Reshaping a nanobody interface against a DUF4783 domain-containing protein

The target, a DUF4783 domain-containing protein from Marinilabiliaceae, is modelled with this sequence: MIFLLTPWWLLSQGVRQAPLPPQVVEAVRKGDVTRLTPYLNDKIELVLPGESGIFSKEQAHFILKNFFADNKVSSFQVLHYGTRQSATFAIGEYKCINEHYRIYFLVKTGKENRPLIHQIRIEKQE

The starting binder is a nanobody of 120 residues: DVQLVESGGGLVQPGGSLRLSCAASGDISSFNGMGWYRQAPGKQRELVATITSRGRMFYADSVKGRFTISRDNAKNTVYLQMNSLRPEDTAVYYCNALDRRTSLDADDYWGQGTLVTVSS

Backbone model:
């Protein structure tokens, strides 16, 4: 009986193909920018309603804090994962009482093999 | 090449006010994430206020309601108005600028800093 085991290819893989770190998903689900910020790259591209461009991690912290405060999360779930060369993208659904958003994450392996978020895009869903 | 020069630091009593200026050698209208960091002795440098190219302003909780960042694109200058100063605001204040058109690998620009001391 082996159908209770994890998939063979996951156990045999030595290469990191991790999607969005679970800690990032949990941080977003709680609207907790403080727990999210350590996973941000030092320079990060943000594409949000009202702001777009390259920011420092510290600036992105404040911008994202403002977004979470204005858009209190009721639920968040990852809809899709993908891998492109050395990068992973994830697409999640971020629901508030009054608004629905789609959040895109681009994750690359940073220094010391740490997965770091290099881009966050947030699009309003009508 | 962009250079940033801070001015306006000094010694002030608790409750006093100072206005910091950051003069840039180039057009700052394209800069994104311009702002002020501070570093107290023995502490890590922290962002206290930032202003984006779209004019949105963000503040650290410790300075909200007391500090105001502003930008004058015609003068290529960013300001920090600091009111109701406290001894814990004592630090070297640094201006920082990040060009929105710069790649993720490019360094940002830093001034040399201006010392603010809040003491009776």
């Amino acid at each position: 009986m082996i159908f209770l085991l994890t998939p063979w290819w996951l156990l045999s893989q030595g290469v990191r193909q991790a999607p969005l770190p679970p800690q990032v998903v949990e941080a977003v689900r709680k609207g907790d920018v403080t727990r999210l910020t350590p996973y941000l790259n030092d320079k990060i591209e943000l594409v949000l309603p009202g702001e777009s461009g390259i920011f420092s991690k510290e600036q992105a912290h404040f911008i994202l804090k403002n977004f979470f405060a204005d858009n209190k999360v009721s639920s968040f779930q990852v809809l899709h994962y993908g891998t492109r060369q050395s990068a992973t993208f994830a697409i999640g659904e971020y629901k508030c009482i009054n608004e629905h958003y789609r959040i895109y994450f681009l994750v690359k392996t940073g220094k010391e093999n740490r997965p770091l978020i290099h881009q966050i895009r947030i699009e309003k869903q009508e | 090449d962009v250079q940033l020069v801070e001015s306006g630091g000094g010694l002030v009593q608790p409750g006093g006010s100072l206005r910091l200026s950051c003069a840039a050698s180039g057009d700052i209208s394209s800069f994104n994430g311009m702002g002020w960091y501070r570093q107290a002795p023995g502490k890590q440098r922290e962002l206290v206020a930032t202003i984006t190219s779209r004019g949105r302003m963000f503040y650290a909780d410790s300075v909200k309601g007391r500090f105001t960042i502003s930008r004058d694109n015609a003068k290529n200058t960013v300001y920090l108005q600091m009111n109701s100063l406290r001894p814990e605001d004592t630090a070297v204040y640094y201006c920082n600028a990040l060009d929105r058109r710069t790649s993720l690998d490019a360094d940002d620009y830093w001034g040399q800093g201006t010392l603010v001391t809040v003491s009776s």

The site on the target combines strand residues, including Lys43, Ile44 and Glu51 to Ser56, with a helical face bearing Glu58, Gln59, Phe62, Ile63, Lys65 and Asn66. At the start, the binder's CDR3 covers Lys43 and Ile54, its CDR2 spans Glu51 and the helix, and its framework adds to the helical contact. Numbering is sequential along each chain and follows no antibody scheme. All structures and outcomes here are computed predictions about the interface, not measurements. Each step mutates the working design, the best so far, and is compared with it.

The first step, R56Y in CDR2, scores far below the starting design. The binder's Arg56 forms a salt bridge with target Glu51, whereas with tyrosine no reliable binding mode emerges. A rigid ring may fit poorly where a flexible chain lay, and arginine stays.

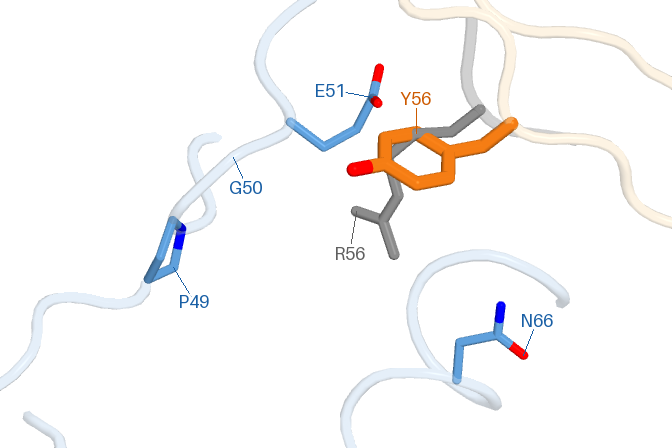
R56Y beside target Pro49, Gly50, Glu51 and Asn66, with the old side chain gray, the new one orange and the target's residues blue. These views use one predicted model apiece and draw its polar contacts as dashes; the text goes by what most predictions agree on, which may be fewer bonds.

With F58Y in CDR2 and R101S in CDR3, the modelled interface improves, and both are carried forward. Tyr58 keeps the phenylalanine's contacts with target Phe62, Ile63 and Asn66, and its hydroxyl adds a hydrogen bond to Glu51. Ser101 grazes target Ile54, where arginine had no lasting partner. The binder's Thr50 also gains a hydrogen bond to target Gln59 as its Gly33 loses one. The hydroxyl is a plausible source of the gain, although the mutations are not tested separately.

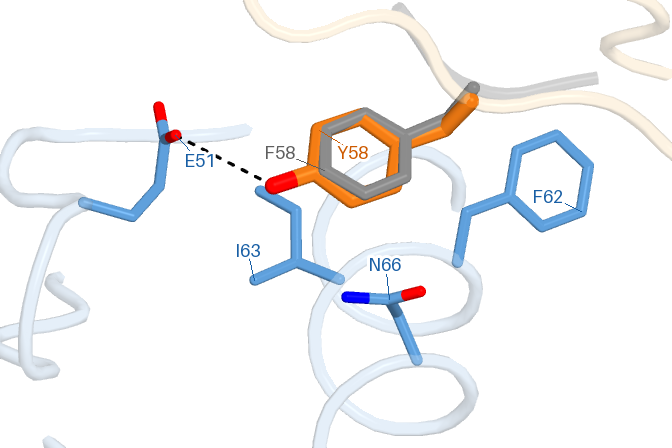
F58Y with target Glu51, Phe62, Ile63 and Asn66.

L98Q in CDR3 is expected to give a weaker binder and is dropped. Leu98 rests against target Lys43 and Phe55. Glutamine keeps Phe55 and hydrogen-bonds to Gln59, but leaves Lys43, while the binder's Arg56 loses its salt bridge. The new hydrogen bond may be poor compensation for putting a polar amide in a largely nonpolar spot.

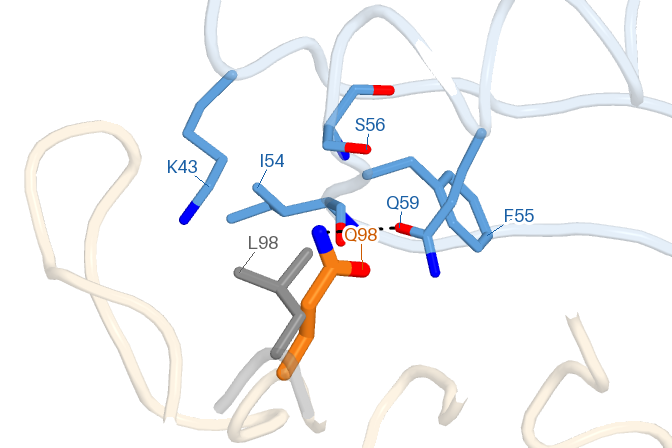
L98Q among target Lys43, Ile54, Phe55, Ser56 and Gln59.

Next, N32Q in CDR1 and A106T in CDR3 together score above the working design and join it. Asn32 hydrogen-bonds to the target backbone at Ile54; the longer glutamine bonds to the backbone at Ser52 instead and lies against Phe55. Thr106 makes fuller contact with target Lys43 than alanine does. Either change could contribute, and the gain comes despite the loss of the salt bridge between binder Arg56 and target Glu51.

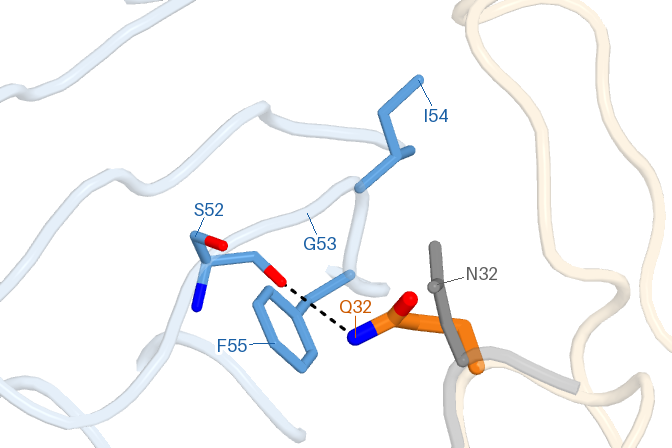
N32Q alongside target Ser52, Gly53, Ile54 and Phe55.

The interface deteriorates sharply in the model with T52R and R54H, both in CDR2, and neither is kept. Thr52 hydrogen-bonds to target Glu51 and sits against Phe55, while Arg54 touches Gly50. The mutant cannot be placed with confidence. Arginine may be too large for the threonine's niche, but the histidine could also be responsible.

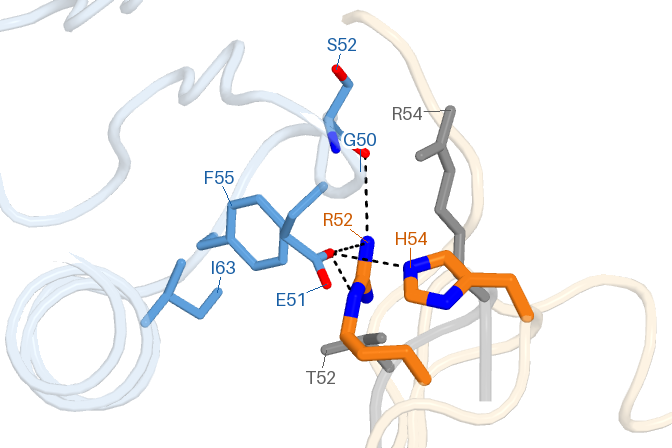
T52R and R54H near target Gly50, Glu51, Ser52, Phe55 and Ile63.

D99E in CDR3 yields a predicted stronger binder and becomes part of the working design. Neither aspartate nor the longer glutamate holds a steady contact with the target, so the contacts do not explain the gain.

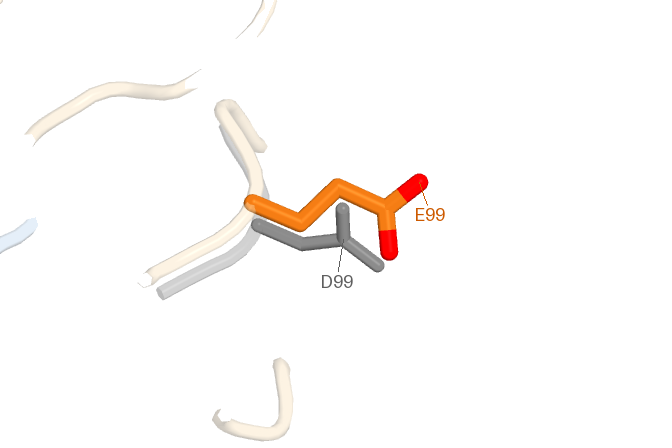
D99E, with no target residue near enough to be drawn.

Combining R56I with the reversion T106A leaves the modelled interface about as good as before, and the working design stands. Ile56 lies against target Glu51 as arginine does, Ala106 only brushes Lys43 and Ile54, and the binder's Arg54 gains a hydrogen bond to the backbone of target Gly50. Unless opposing effects cancel, neither the charge at binder position 56 nor the threonine at 106 is essential.

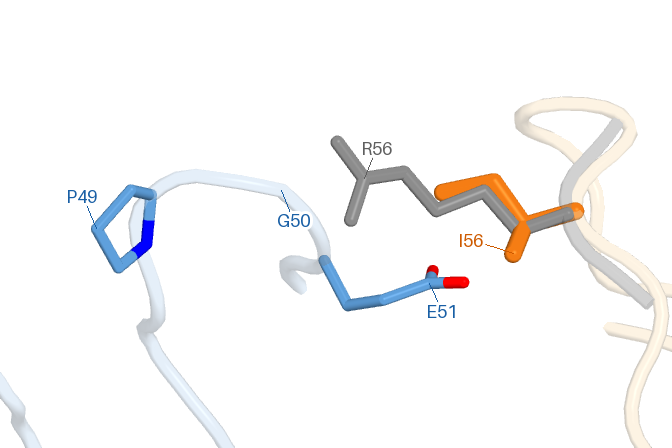
R56I next to target Pro49, Gly50 and Glu51.

Y58W, together with S103R in CDR3, scores far below the working design and is discarded. Tyr58 links target Glu51 to the helix, and Ser103 lightly touches Ile54; after the mutations, no dependable complex is predicted. Both replacements are larger, so crowding at either position is possible.

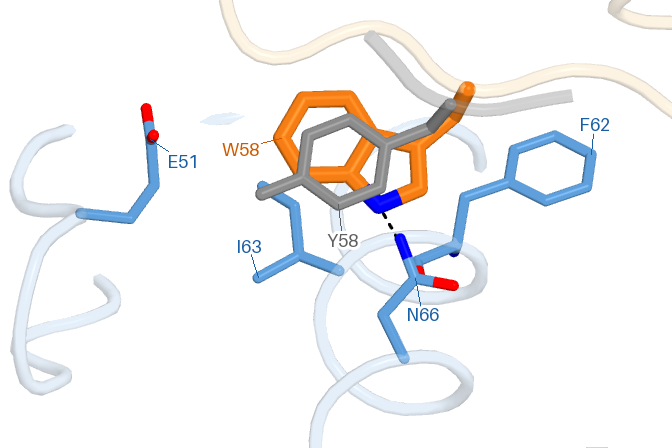
Y58W with target Glu51, Phe62, Ile63 and Asn66.

Y58V on its own is expected to make a much weaker binder, so tyrosine remains. Again the model finds no convincing arrangement. Short, branched valine has no hydroxyl to offer target Glu51 and probably cannot cover Phe62, Ile63 and Asn66 as the ring does.

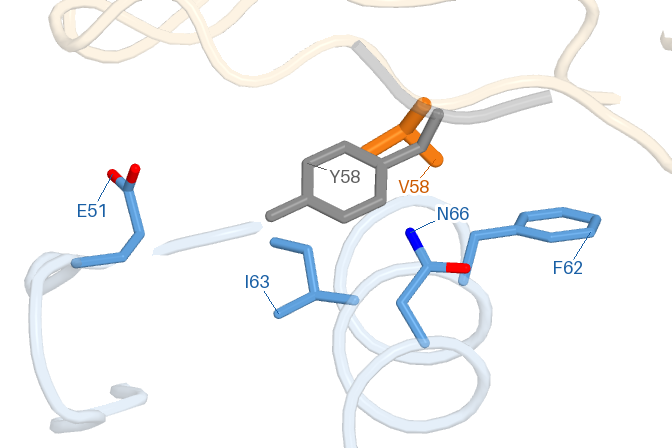
Y58V and the target residues Glu51, Phe62, Ile63 and Asn66.

With Y58H the modelled interface deteriorates markedly, and the mutation is set aside. Histidine retains the contacts with target Phe62, Ile63 and Asn66 and hydrogen-bonds to Asn66, but it no longer reaches Glu51. The binder's Arg56 regains its salt bridge to Glu51 and bonds to the Gly50 backbone without making up the difference. A polar ring alone appears insufficient; tyrosine's length probably matters.

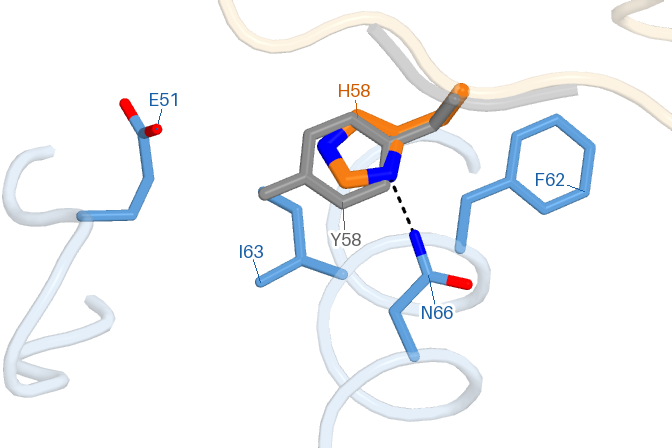
Y58H beside target Glu51, Phe62, Ile63 and Asn66.

The CDR3 mutations L104D and D108N score well below the working design and are not retained. Leu104 nestles among target Lys43, Ile44, Ile54 and His118, whereas aspartate finds no stable partner. Asn108 still touches Lys43 but lacks the charge for the former salt bridge. The binder's Tyr58 also loses its hydrogen bond to Glu51, and its Gln32 shifts to target Ile54. Hydrophobic burial and a charge pair are probably lost together, so their shares are unknown.

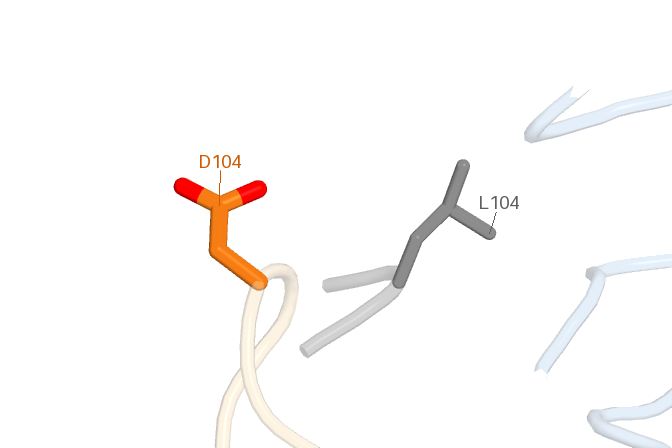
L104D, with the old binder laid onto the new pose and no target residue close enough to be drawn.

Y58I and Y59F, neighbours in CDR2, are predicted to weaken binding greatly and are left behind. Ile58 reaches target Phe62 and Ile63 but neither Glu51 nor Asn66. Binder position 59 skims Phe62 with either ring. Position 58 is thus the likelier cause, in keeping with the valine and histidine results.

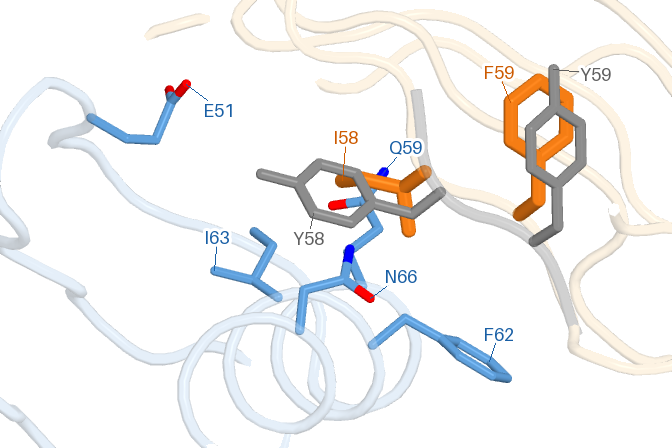
Y58I and Y59F with target Glu51, Gln59, Phe62, Ile63 and Asn66.

T50V and R56M in CDR2 score about level with the working design, which is unchanged. Valine, similar in shape to threonine, stays against target Gln59 but gives up the hydrogen bond. Methionine takes over arginine's contact with Glu51. Shape seems to count for more than polarity at these positions.

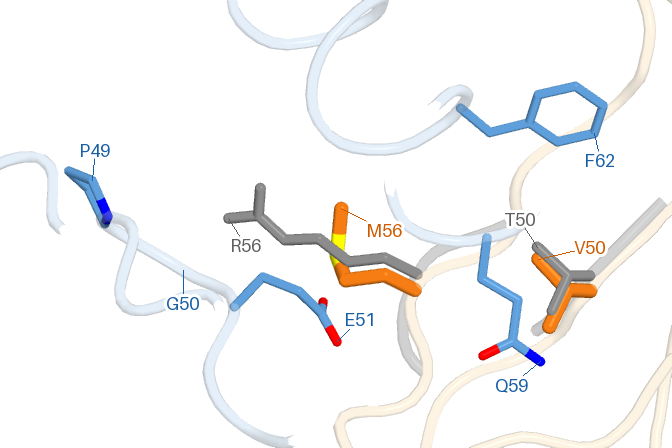
R56M and T50V near target Pro49, Gly50, Glu51, Gln59 and Phe62.

A much weaker binder is expected from S101I and S103T in CDR3, and both serines stay. Their light contacts with target Ile54 disappear, and the binder's Arg100 meets that residue instead. Binder Gln32 also loses its hold on target Ser52 and Phe55. The β-branched replacements may reshape the loop and disturb its neighbours.

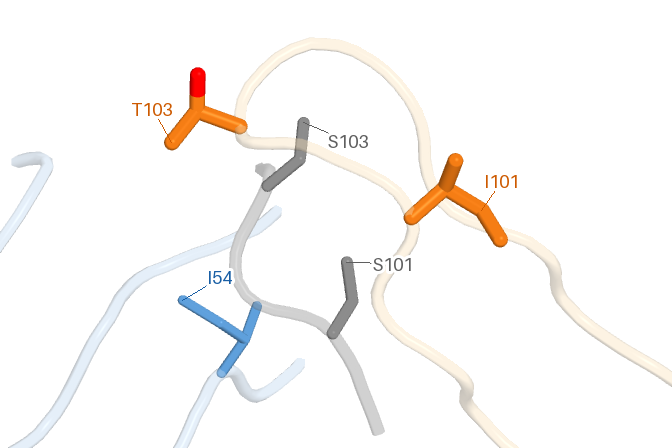
S103T and S101I beside target Ile54.

Under Y58L the modelled interface deteriorates substantially, and tyrosine is again retained. Leucine covers target Phe62, Ile63 and Asn66 but misses Glu51. The binder's Thr52 also parts from target Phe55, and its Arg56 from Glu51. Covering the helix therefore seems insufficient without the link across to Glu51.

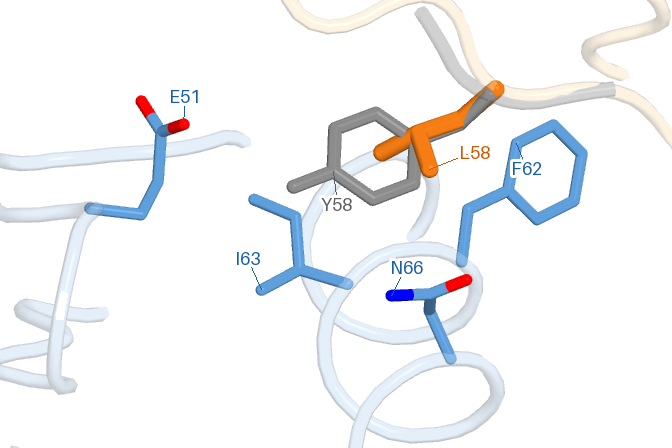
Y58L among target Glu51, Phe62, Ile63 and Asn66.

Q32L with S101G scores far below the working design and is rejected. Leucine cannot form glutamine's hydrogen bond to the target Ser52 backbone, and it trades Phe55 for Ile54. Gly101 still grazes Ile54, while the binder's Arg56 and Tyr58 lose packing against Glu51. The missing amide or a more flexible CDR3 could account for the decline.

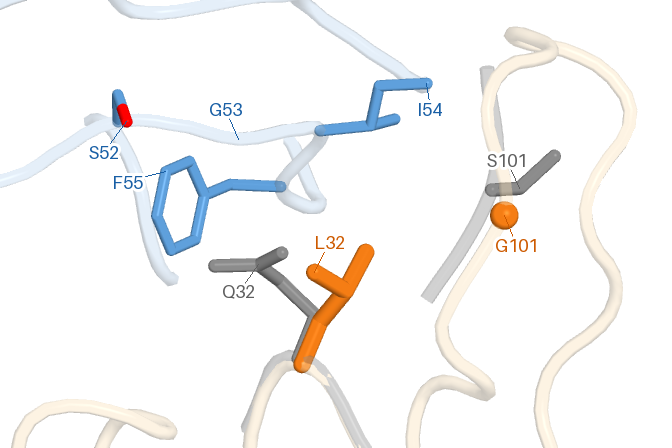
Q32L and S101G with target Ser52, Gly53, Ile54 and Phe55.

The best design overall carries N32Q, F58Y, D99E, R101S and A106T. It scores far above the start, and its interface is predicted with confidence. Its sequence is: DVQLVESGGGLVQPGGSLRLSCAASGDISSFQGMGWYRQAPGKQRELVATITSRGRMYYADSVKGRFTISRDNAKNTVYLQMNSLRPEDTAVYYCNALERSTSLDTDDYWGQGTLVTVSS

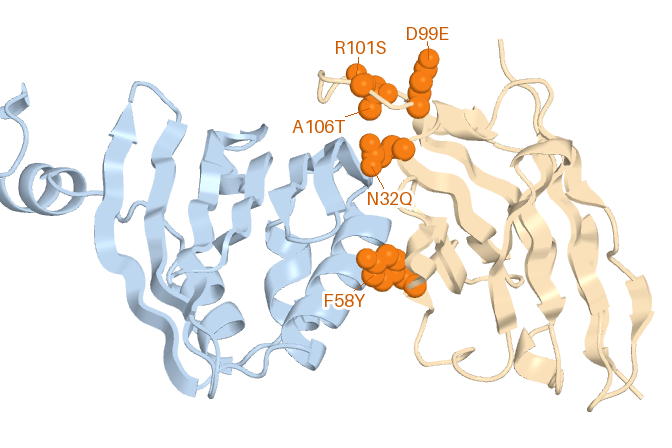
The whole final complex, with the target pale blue, the binder pale orange and the side chains that differ from the start as orange spheres.

Against this target, the predictions most clearly favor tyrosine at binder position 58, covering target Phe62, Ile63 and Asn66 while hydrogen-bonding to Glu51. They favor leucine at 98 against target Lys43 and Phe55 and, for reasons the contacts leave open, glutamate at 99. Paired mutations suggest keeping a compact hydroxyl-bearing residue at 52 for Glu51, glutamine at 32 for the Ser52 backbone and Phe55, leucine at 104 for the patch around Ile44 and Ile54, and an acid at 108 for Lys43. The binder's Tyr37, Leu47 and Asp61 also engage the helix, the last through a salt bridge to Lys65, but are never varied.

Binder positions 50 and 106 appear more permissive, as does 56, which accepts isoleucine or methionine in the combinations tried. The predictions argue against tyrosine at 56, shorter residues at 58 and glutamine at 98. Less certainly, they also disfavor tryptophan at 58, an acid at 104 and extra bulk at 52, 101 or 103.